This site poses the problem of covering a greasy, largely helical surface bordered by charges. Its isoleucine, leucine and phenylalanine side chains lie among glutamates and lysines, so a binder has to bury nonpolar surface without stranding polar groups. The target is (d)CMP kinase from Gigaspora rosea, and the binder is a 65-residue minibinder.

Target sequence: MINIAIDGPTASGKTTVGKLIAENFNYQFIDTENILNEINTIIKNLSEEDYFYSEQQAAKLSKNVELCEKINSFLCEITKEKGFVVVGRDVTFNILPDAEIKIFLSADIDIRALRRARQLKLNNITNDIWLDILNQDSKSFALIEEAKKVSKIIDTTNLTLANIVDMVLTQLTN

Starting binder sequence: SIEEIVREAARSDDVVDVFRKLIRVQNSEDADEEERKAIKAAILRLLGYDDDISEAAAEILRRFQ

Modelled complex:
Amino acid sequence: MINIAIDGPTASGKTTVGKLIAENFNYQFIDTENILNEINTIIKNLSEEDYFYSEQQAAKLSKNVELCEKINSFLCEITKEKGFVVVGRDVTFNILPDAEIKIFLSADIDIRALRRARQLKLNNITNDIWLDILNQDSKSFALIEEAKKVSKIIDTTNLTLANIVDMVLTQLTN
Amino acid sequence: SIEEIVREAARSDDVVDVFRKLIRVQNSEDADEEERKAIKAAILRLLGYDDDISEAAAEILRRFQ
């Protein structure tokens, strides 16, 4: 059994590809962004009544950073037994640096914006979608560069989901 | 069952084992929204960062104890 790490920007298809790869190997699937976002949402909802002034807000944000670091350490510990497909933005170098397979899924920004609009069930790519993608790419720039350095890059701009999965499976058989 | 996994997590003192249970729940199609929320609350209860967060997490878990 091995670990497979998949990084990529917003709307690169990494979650769907990761789920299909995990199903193909009968491996466990972990979406690191989903786990972190849901836990942060619980923390935010639990503290909204107390979240009235900046001093309390700053303290809770600091605890959120510590929580994220602890969650990543638990992910590192659990995945030592192998047999995981883990997707995120820094998995290939922060969480699973020793993963046997490291993939970075990229796509042209136009294609990612279109995919995002479809996820939101919108007819058009709105200015809000463009700003969101640009902001996310800007915030993730350093992570994207590190992930690319250690990963096989697959440009998904003109690829179907099946093509991407076949490319990954071919890499494992070689 | 998923409900049994969540009840075990709600009573557990072992944060890594509860995190393994979270991964199982996340991968299950059978888990409902309350169960998905509860397993994450079990993690927060054990991390102990803030008395308010710990108390609120315990409230979410009360149904499962």
């Amino acid at each position: 059994m091995i670990n497979i790490a998949i990084d990529g920007p917003t709307a690169s298809g990494k979650t769907t590809v990761g789920k299909l790869i995990a199903e193909n190997f009968n491996y466990q699937f972990i979406d690191t962004e989903n786990i972190l976002n849901e836990i942060n949402t619980i923390i935010k909802n639990l503290s909204e009544e107390d979240y009235f002034y900046s001093e309390q807000q700053a303290a809770k944000l600091s605890k959120n950073v510590e929580l994220c670091e602890k969650i990543n350490s638990f992910l590192c510990e659990i995945t030592k037994e192998k047999g995981f497909v883990v997707v995120g933005r820094d998995v290939t170098f922060n969480i699973l640096p020793d993963a046997e397979i490291k993939i970075f899924l990229s796509a042209d920004i136009d294609i990612r914006a279109l995919r995002r609009a479809r996820q939101l069930k919108l007819n058009n790519i709105t200015n809000d979608i463009w700003l969101d993608i640009l902001n996310q790419d800007s915030k993730s720039f350093a992570l994207i560069e590190e992930a690319k350095k250690v990963s096989k890059i697959i440009d998904t701009t003109n690829l179907t989901l099946a093509n991407i999965v076949d490319m990954v499976l071919t890499q494992l058989t070689n | 069952s998923i409900e049994e996994i969540v009840r075990e997590a709600a009573r557990s003192d072992d944060v890594v084992d509860v995190f393994r249970k979270l991964i199982r729940v996340q991968n299950s199609e059978d888990a409902d929204e309350e169960e998905r929320k509860a397993i994450k609350a079990a993690i927060l209860r054990l991390l102990g960062y803030d008395d308010d967060i710990s108390e609120a997490a315990a409230e979410i878990l009360r149904r499962f104890q």

All structures and binding effects here are predicted by computation, and none is measured. Each candidate is built on and compared with the template, the best design up to that point. Changes always refer to binder residues.

## Candidate 1: D52L

Our model estimates that D52L greatly boosts binding. In the binder's loop, Asp52 has no stable contact, whereas Leu52 lies against target Ile43 and forms a backbone hydrogen bond with target Lys44. The pose shifts, and binder Asp51 and Ser54 gain hydrogen bonds to target Lys44 and Ile42. A nonpolar side chain probably helps seat the whole loop. This candidate becomes the template.

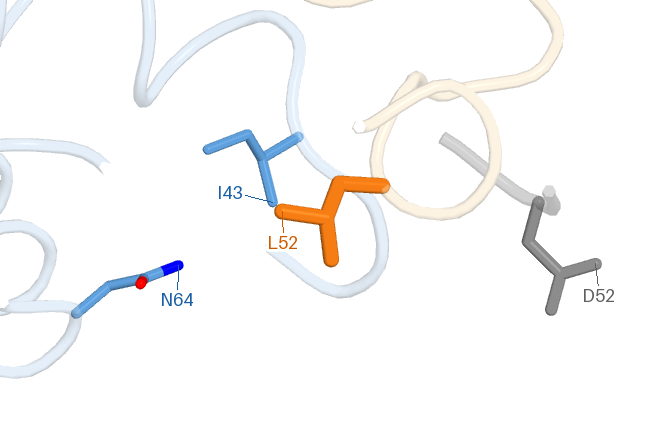
D52L near target Ile43 and Asn64, with the old binder overlaid on the new pose, the old side chain gray, the new one orange and target residues blue. Each close-up shows one of several predicted models, with close polar atoms joined by dashes; the discussion ignores those that don't recur across predictions.

## Candidate 2: V16F+I23F+S54M

After V16F+I23F+S54M, the binder is predicted to show a large loss in affinity. In the template, helix 2 residues Val16 and Ile23 touch target Phe74, Ile30 and Ile78, while Ser54 hydrogen-bonds to the backbone of target Ile42. The candidate cannot be placed reliably. Three larger side chains may crowd the interface, but none can be singled out.

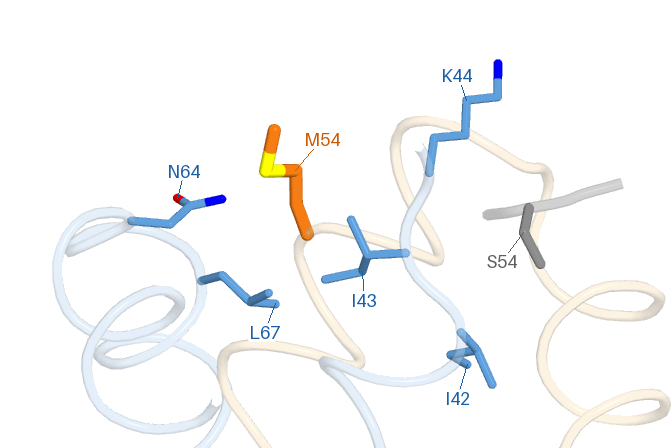
S54M overlaid on the earlier pose, near target Ile42, Ile43 and Lys44.

## Candidate 3: Y49F

By the model's reckoning, the Y49F variant binds about as well as the template. This loop position loses its hydrogen bond to target Glu66, but the ring still rests against Glu66, Leu67 and Lys70. The hydroxyl appears dispensable. The template stays.

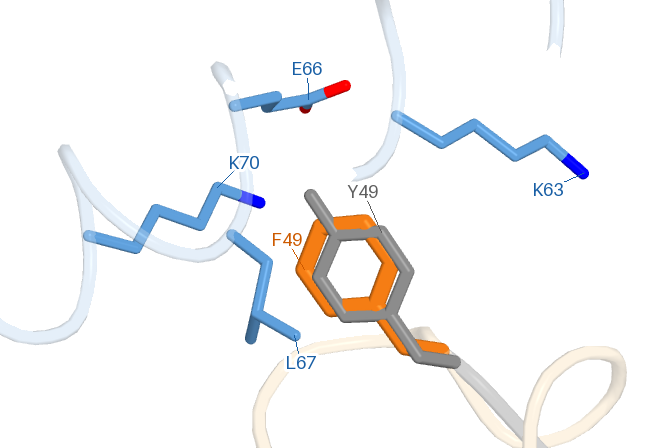
Y49F with target Glu66, Leu67 and Lys70.

## Candidate 4: I53L

Our model estimates that I53L strengthens binding. Loop residue Ile53 only grazes target Ile42 and Lys44, while Leu53 settles against Ile42, which binder Leu44 stops touching. Moving the branch point farther from the backbone seems to improve the fit. The change is carried forward.

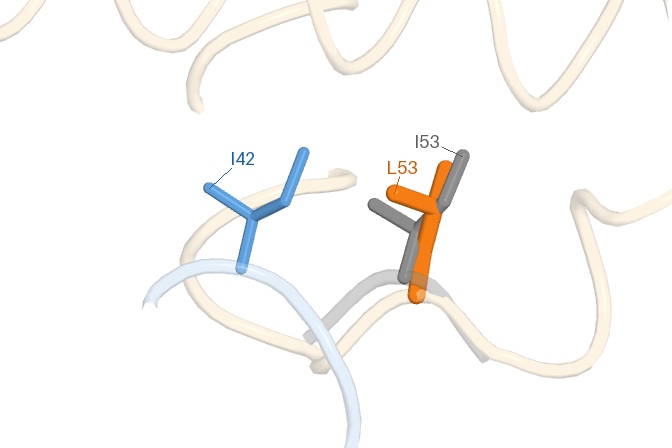
I53L with target Ile42.

## Candidate 5: D51N

After D51N, the binder is expected to lose affinity. Asn51 keeps the loop's backbone hydrogen bond to target Lys44 but cannot form the aspartate's salt bridge with target Lys63. Since the two side chains are similar in shape, the missing charge is the likely cause.

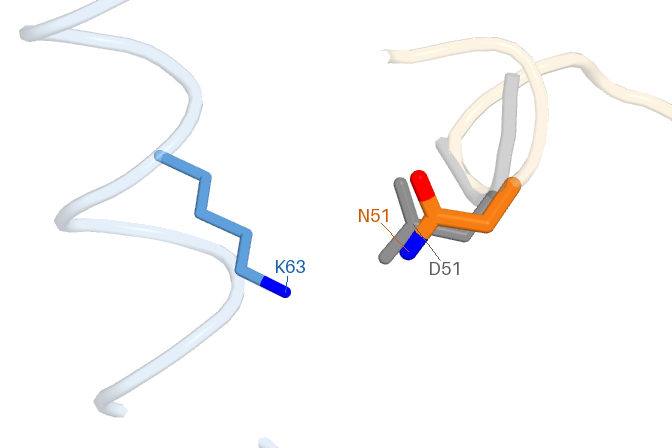
D51N with target Lys63.

## Candidate 6: L22Q

By the model's reckoning, the L22Q variant is a much weaker binder than the template. Leu22 in helix 2 covers target Ile35, which Gln22 hardly reaches. Binder Phe19 and Gln26 also lose contact with target Leu75 and Ile35, respectively. A polar amide apparently loosens this nonpolar cluster, despite a new hydrogen bond from binder Gln26 to target Asn34.

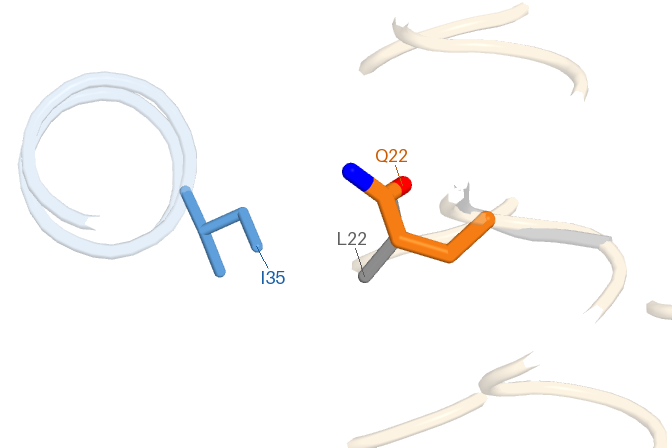
L22Q with target Ile35.

## Candidate 7: V16I+K40Y+Y49F

Our model estimates that V16I+K40Y+Y49F improves binding. Ile16 keeps valine's contact with target Phe74 and extends to Ile78. In helix 3, Tyr40 lies against target Ile35 and Glu38 rather than Glu38 and Ile39, and binder Arg36 gains a salt bridge with Glu38. Phe49 again keeps its ring contacts. Y49F alone is about neutral, suggesting that the gain involves one or both of the other changes. All three enter the template.

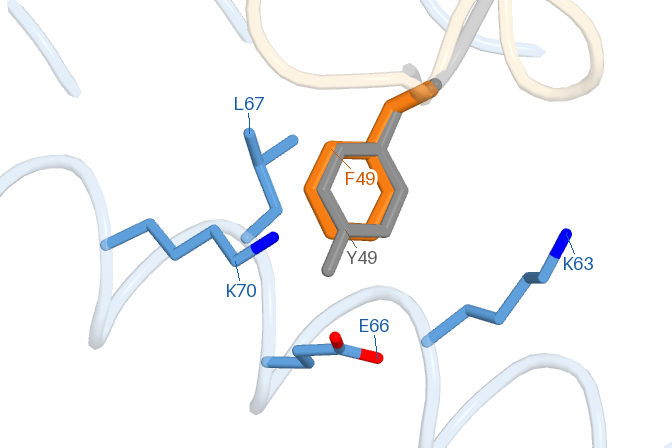
Y49F with target Lys63, Glu66, Leu67 and Lys70.

## Candidate 8: D30G

After D30G, the binder shows approximate parity with the template in predicted affinity. Neither side of this loop swap holds a lasting contact with the target. A new salt bridge between binder Glu29 and target Lys19 brings no clear benefit, and the change is not kept.

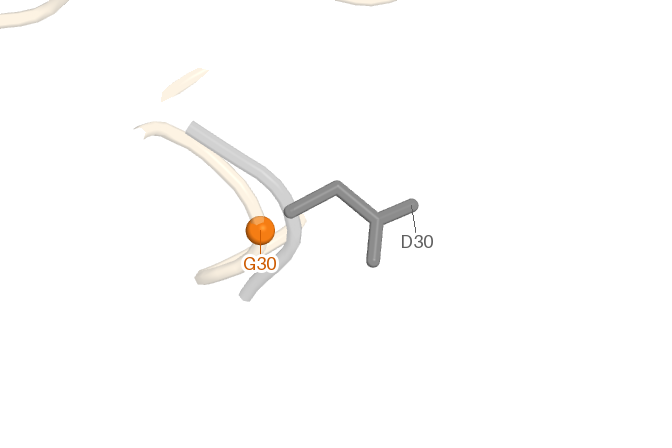
D30G, with no target residue near enough to draw.

## Candidate 9: K37Q

By the model's reckoning, the K37Q variant roughly matches the template. Both side chains lean from helix 3 onto target Ile42, so this contact probably depends on their methylene groups rather than on charge. Lys37 is retained.

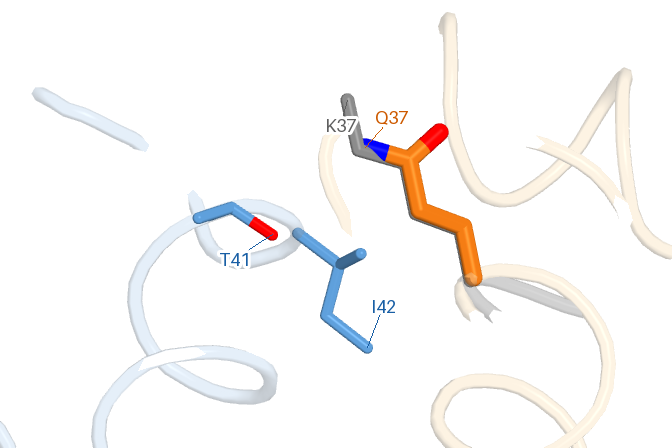
K37Q with target Thr41 and Ile42.

## Candidate 10: I16P+F19W+N27L

Our model estimates that I16P+F19W+N27L diminishes binding. Pro16 gives up target Ile78 and may disturb helix 2. Leu27 still touches target Phe29 but lacks the asparagine's hydrogen bond to its backbone. Trp19 adds target Ile35 to the phenylalanine's partners, Ile71, Phe74, Leu75 and Ile78. The individual effects cannot be separated.

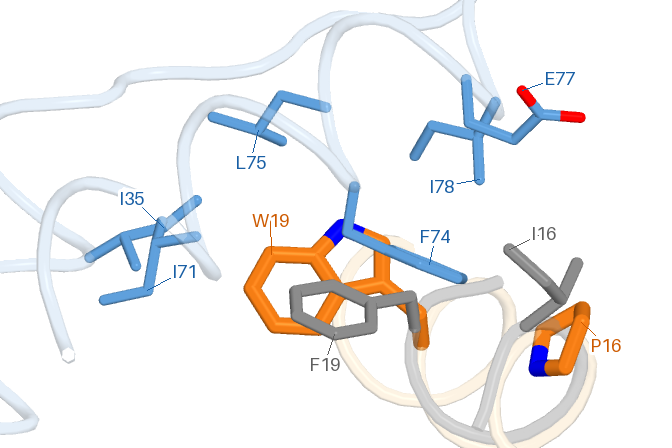
F19W and I16P with target Ile35, Ile71, Phe74, Leu75 and Ile78.

## Candidate 11: F19M+K37S+L47F

After F19M+K37S+L47F, the binder is expected to have much the same affinity as the template. Met19 loses target Ile71, and Ser37 scarcely reaches target Ile42. In helix 3, however, Phe47 adds target Leu67, Lys70 and Ile71 to the leucine's contact with Phe74. Gains and losses may cancel, and the template stays.

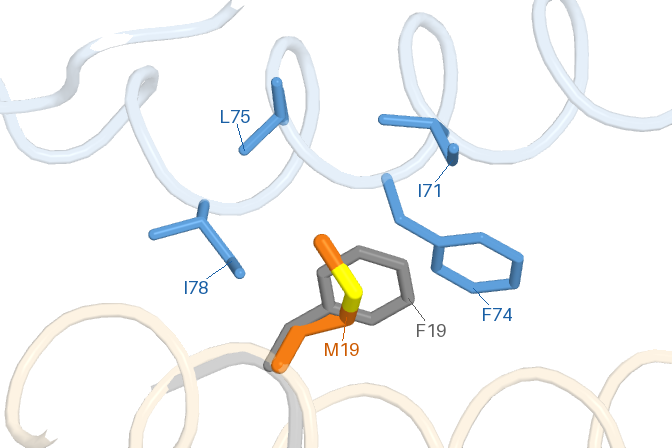
F19M with target Ile71, Phe74, Leu75 and Ile78.

## Candidate 12: F19W+R36Y+L53A

By the model's reckoning, the F19W+R36Y+L53A variant binds far more weakly than the template. Trp19 trades target Phe74 for Ile35, Tyr36 forfeits the salt bridge with target Glu38, and the short Ala53 only brushes target Ile42. Contacts are lost in three regions, and any of them could contribute.

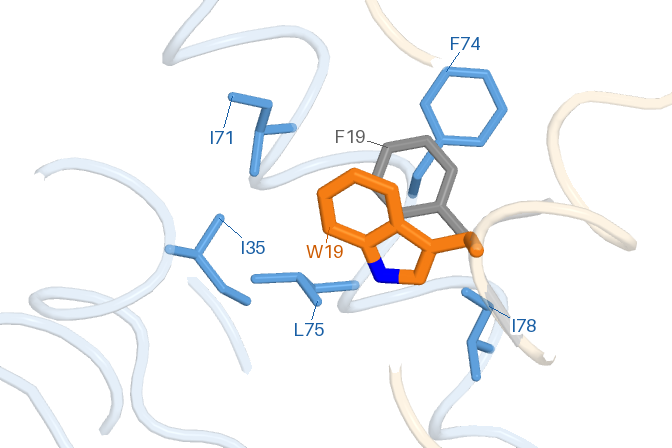
F19W with target Ile35, Ile71, Phe74, Leu75 and Ile78.

## Candidate 13: F19Y

Our model estimates that F19Y weakens binding. Tyr19 still meets target Phe74, Leu75 and Ile78, but its nonpolar contact with Ile71 gives way to a hydrogen bond to that residue's backbone. The bond probably fails to repay the cost of taking a hydroxyl out of water into such oily surroundings.

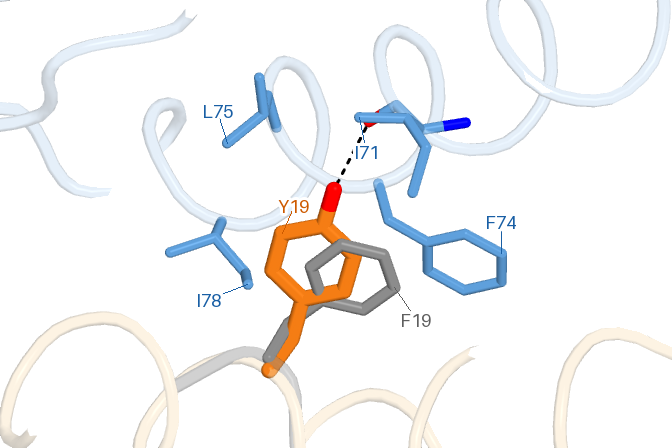
F19Y with target Ile71, Phe74, Leu75 and Ile78.

## Candidate 14: V15Y+I16Y+R20F

After V15Y+I16Y+R20F, the binder's predicted affinity falls below the template's. On helix 2, Tyr15 keeps target Phe74, and Tyr16 adds target Glu77 to its existing partners. Phe20 touches target Ile78 and Phe84 but sacrifices the arginine's salt bridge with Glu81. That loss, or crowding among three rings, may outweigh the added contact.

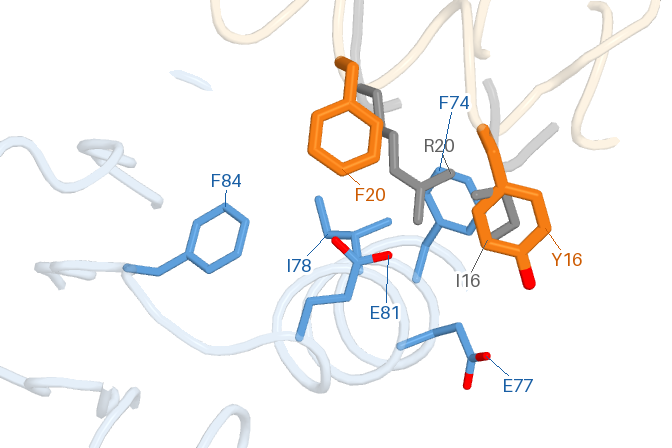
I16Y and R20F with target Phe74, Glu77, Ile78, Glu81 and Phe84.

## Candidate 15: V15S+I23A+L52F

By the model's reckoning, the V15S+I23A+L52F variant is a far weaker binder than the template. Ser15 puts a polar group against target Phe74, and Ala23 gives up close contact with target Ile30 and Ile78. Phe52 keeps its backbone hydrogen bond but moves from target Lys63 to Lys60. The salt bridges of binder Arg36 and Asp51 also disappear, so the damage appears widespread.

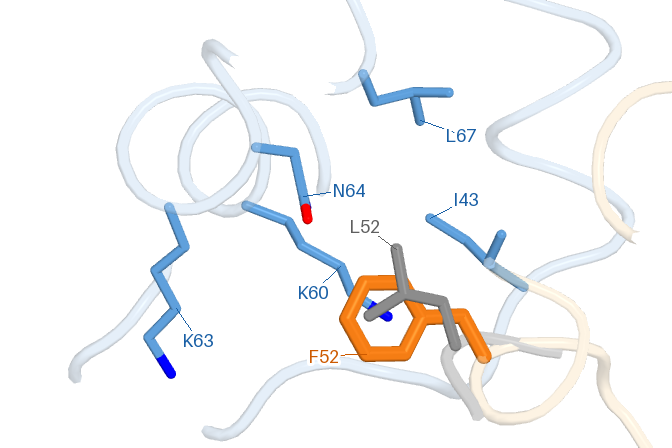
L52F with target Ile43, Lys60 and Lys63.

## Candidate 16: A41L+L44D+L53R

Our model estimates that A41L+L44D+L53R sharply reduces binding. In helix 3, Leu41 improves on alanine's faint contact with target Ile42, but Asp44 abandons the leucine's hold on target Ile39, Ile42 and Leu67. Arg53 loses Ile42 and finds no stable partner. Charges in place of two well-seated leucines are a plausible cause.

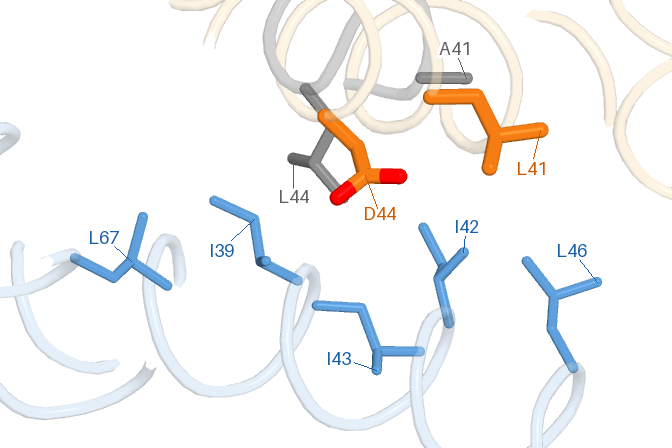
L44D and A41L with target Ile39, Ile42, Ile43 and Leu67.

## Candidate 17: Y40G+L47R+L53I

After Y40G+L47R+L53I, the binder is predicted to suffer a large loss in affinity. No reliable pose emerges, so only the old contacts offer clues. Gly40 removes the ring covering target Ile35 and Glu38, Arg47 puts a charge where leucine meets target Phe74, and Ile53 undoes an earlier gain at target Ile42.

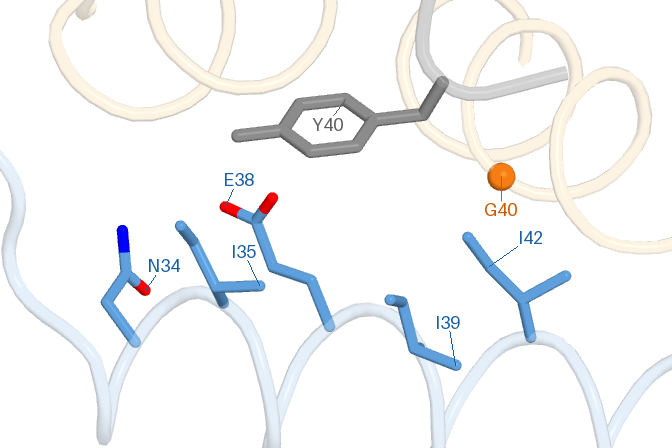
Y40G with target Ile35, Glu38, Ile39 and Ile42.

## Candidate 18: Y40I

By the model's reckoning, the Y40I variant is about as good a binder as the template. Ile40 keeps target Glu38 and exchanges Ile35 for Ile39 and Ile42, both of which binder Leu44 relinquishes. Nonpolar coverage seems merely redistributed, so a ring appears optional here. Tyr40 stays.

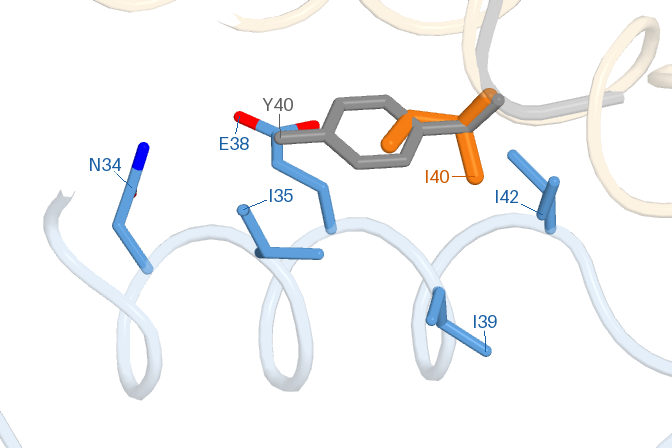
Y40I with target Ile35, Glu38, Ile39 and Ile42.

## Candidate 19: D51E

Our model estimates that D51E leaves binding essentially unchanged. Glu51 preserves both the backbone hydrogen bond to target Lys44 and the salt bridge with target Lys63. Together with D51N, this suggests that charge matters more than length. The template is unchanged.

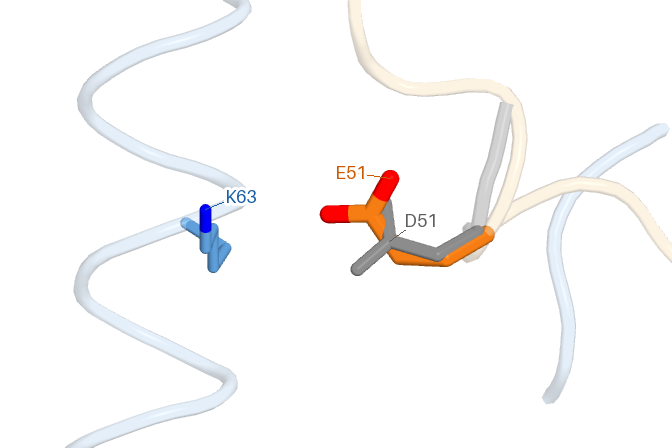
D51E with target Lys63.

## What the predictions favor

The best design is candidate 7, which carries V16I+K40Y+Y49F+D52L+I53L. It has a confidently modelled interface and is predicted to bind far better than the starting design.

Final binder sequence: SIEEIVREAARSDDVIDVFRKLIRVQNSEDADEEERKAIYAAILRLLGFDDLLSEAAAEILRRFQ

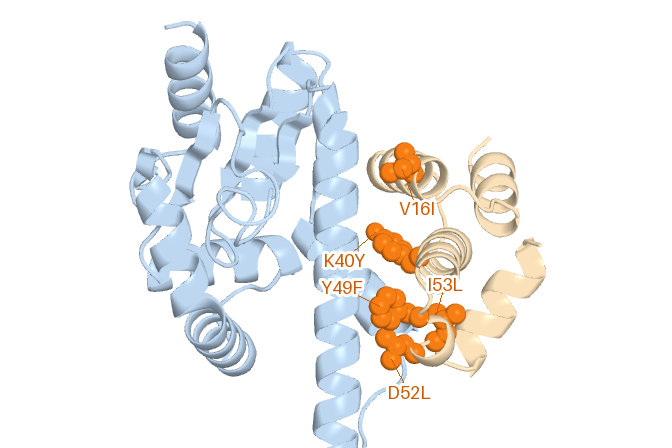
The final complex, with the target pale blue, the binder pale orange and side chains that differ from the start as orange spheres.

The predictions favor a nonpolar face on binder helix 2, with Phe19 among target Ile71, Phe74, Leu75 and Ile78, Leu22 on target Ile35, and aliphatic residues at 16 and 23. On helix 3, binder Leu44 and a nonpolar residue at 47 cover target Ile39, Ile42, Leu67 and Phe74, while position 40 accepts tyrosine or isoleucine. In the binder's loop, the preference is for leucines at 52 and 53, either tested ring at 49, and an acid at 51 facing target Lys63. Binder Arg20 and Arg36 pair with target Glu81 and Glu38, though neither is tested alone.

The clearest changes to avoid are a hydroxyl at binder position 19, a polar amide at 22 and loss of charge at 51. Combined changes also caution against charging or truncating the nonpolar contacts, and against adding several bulky side chains at once.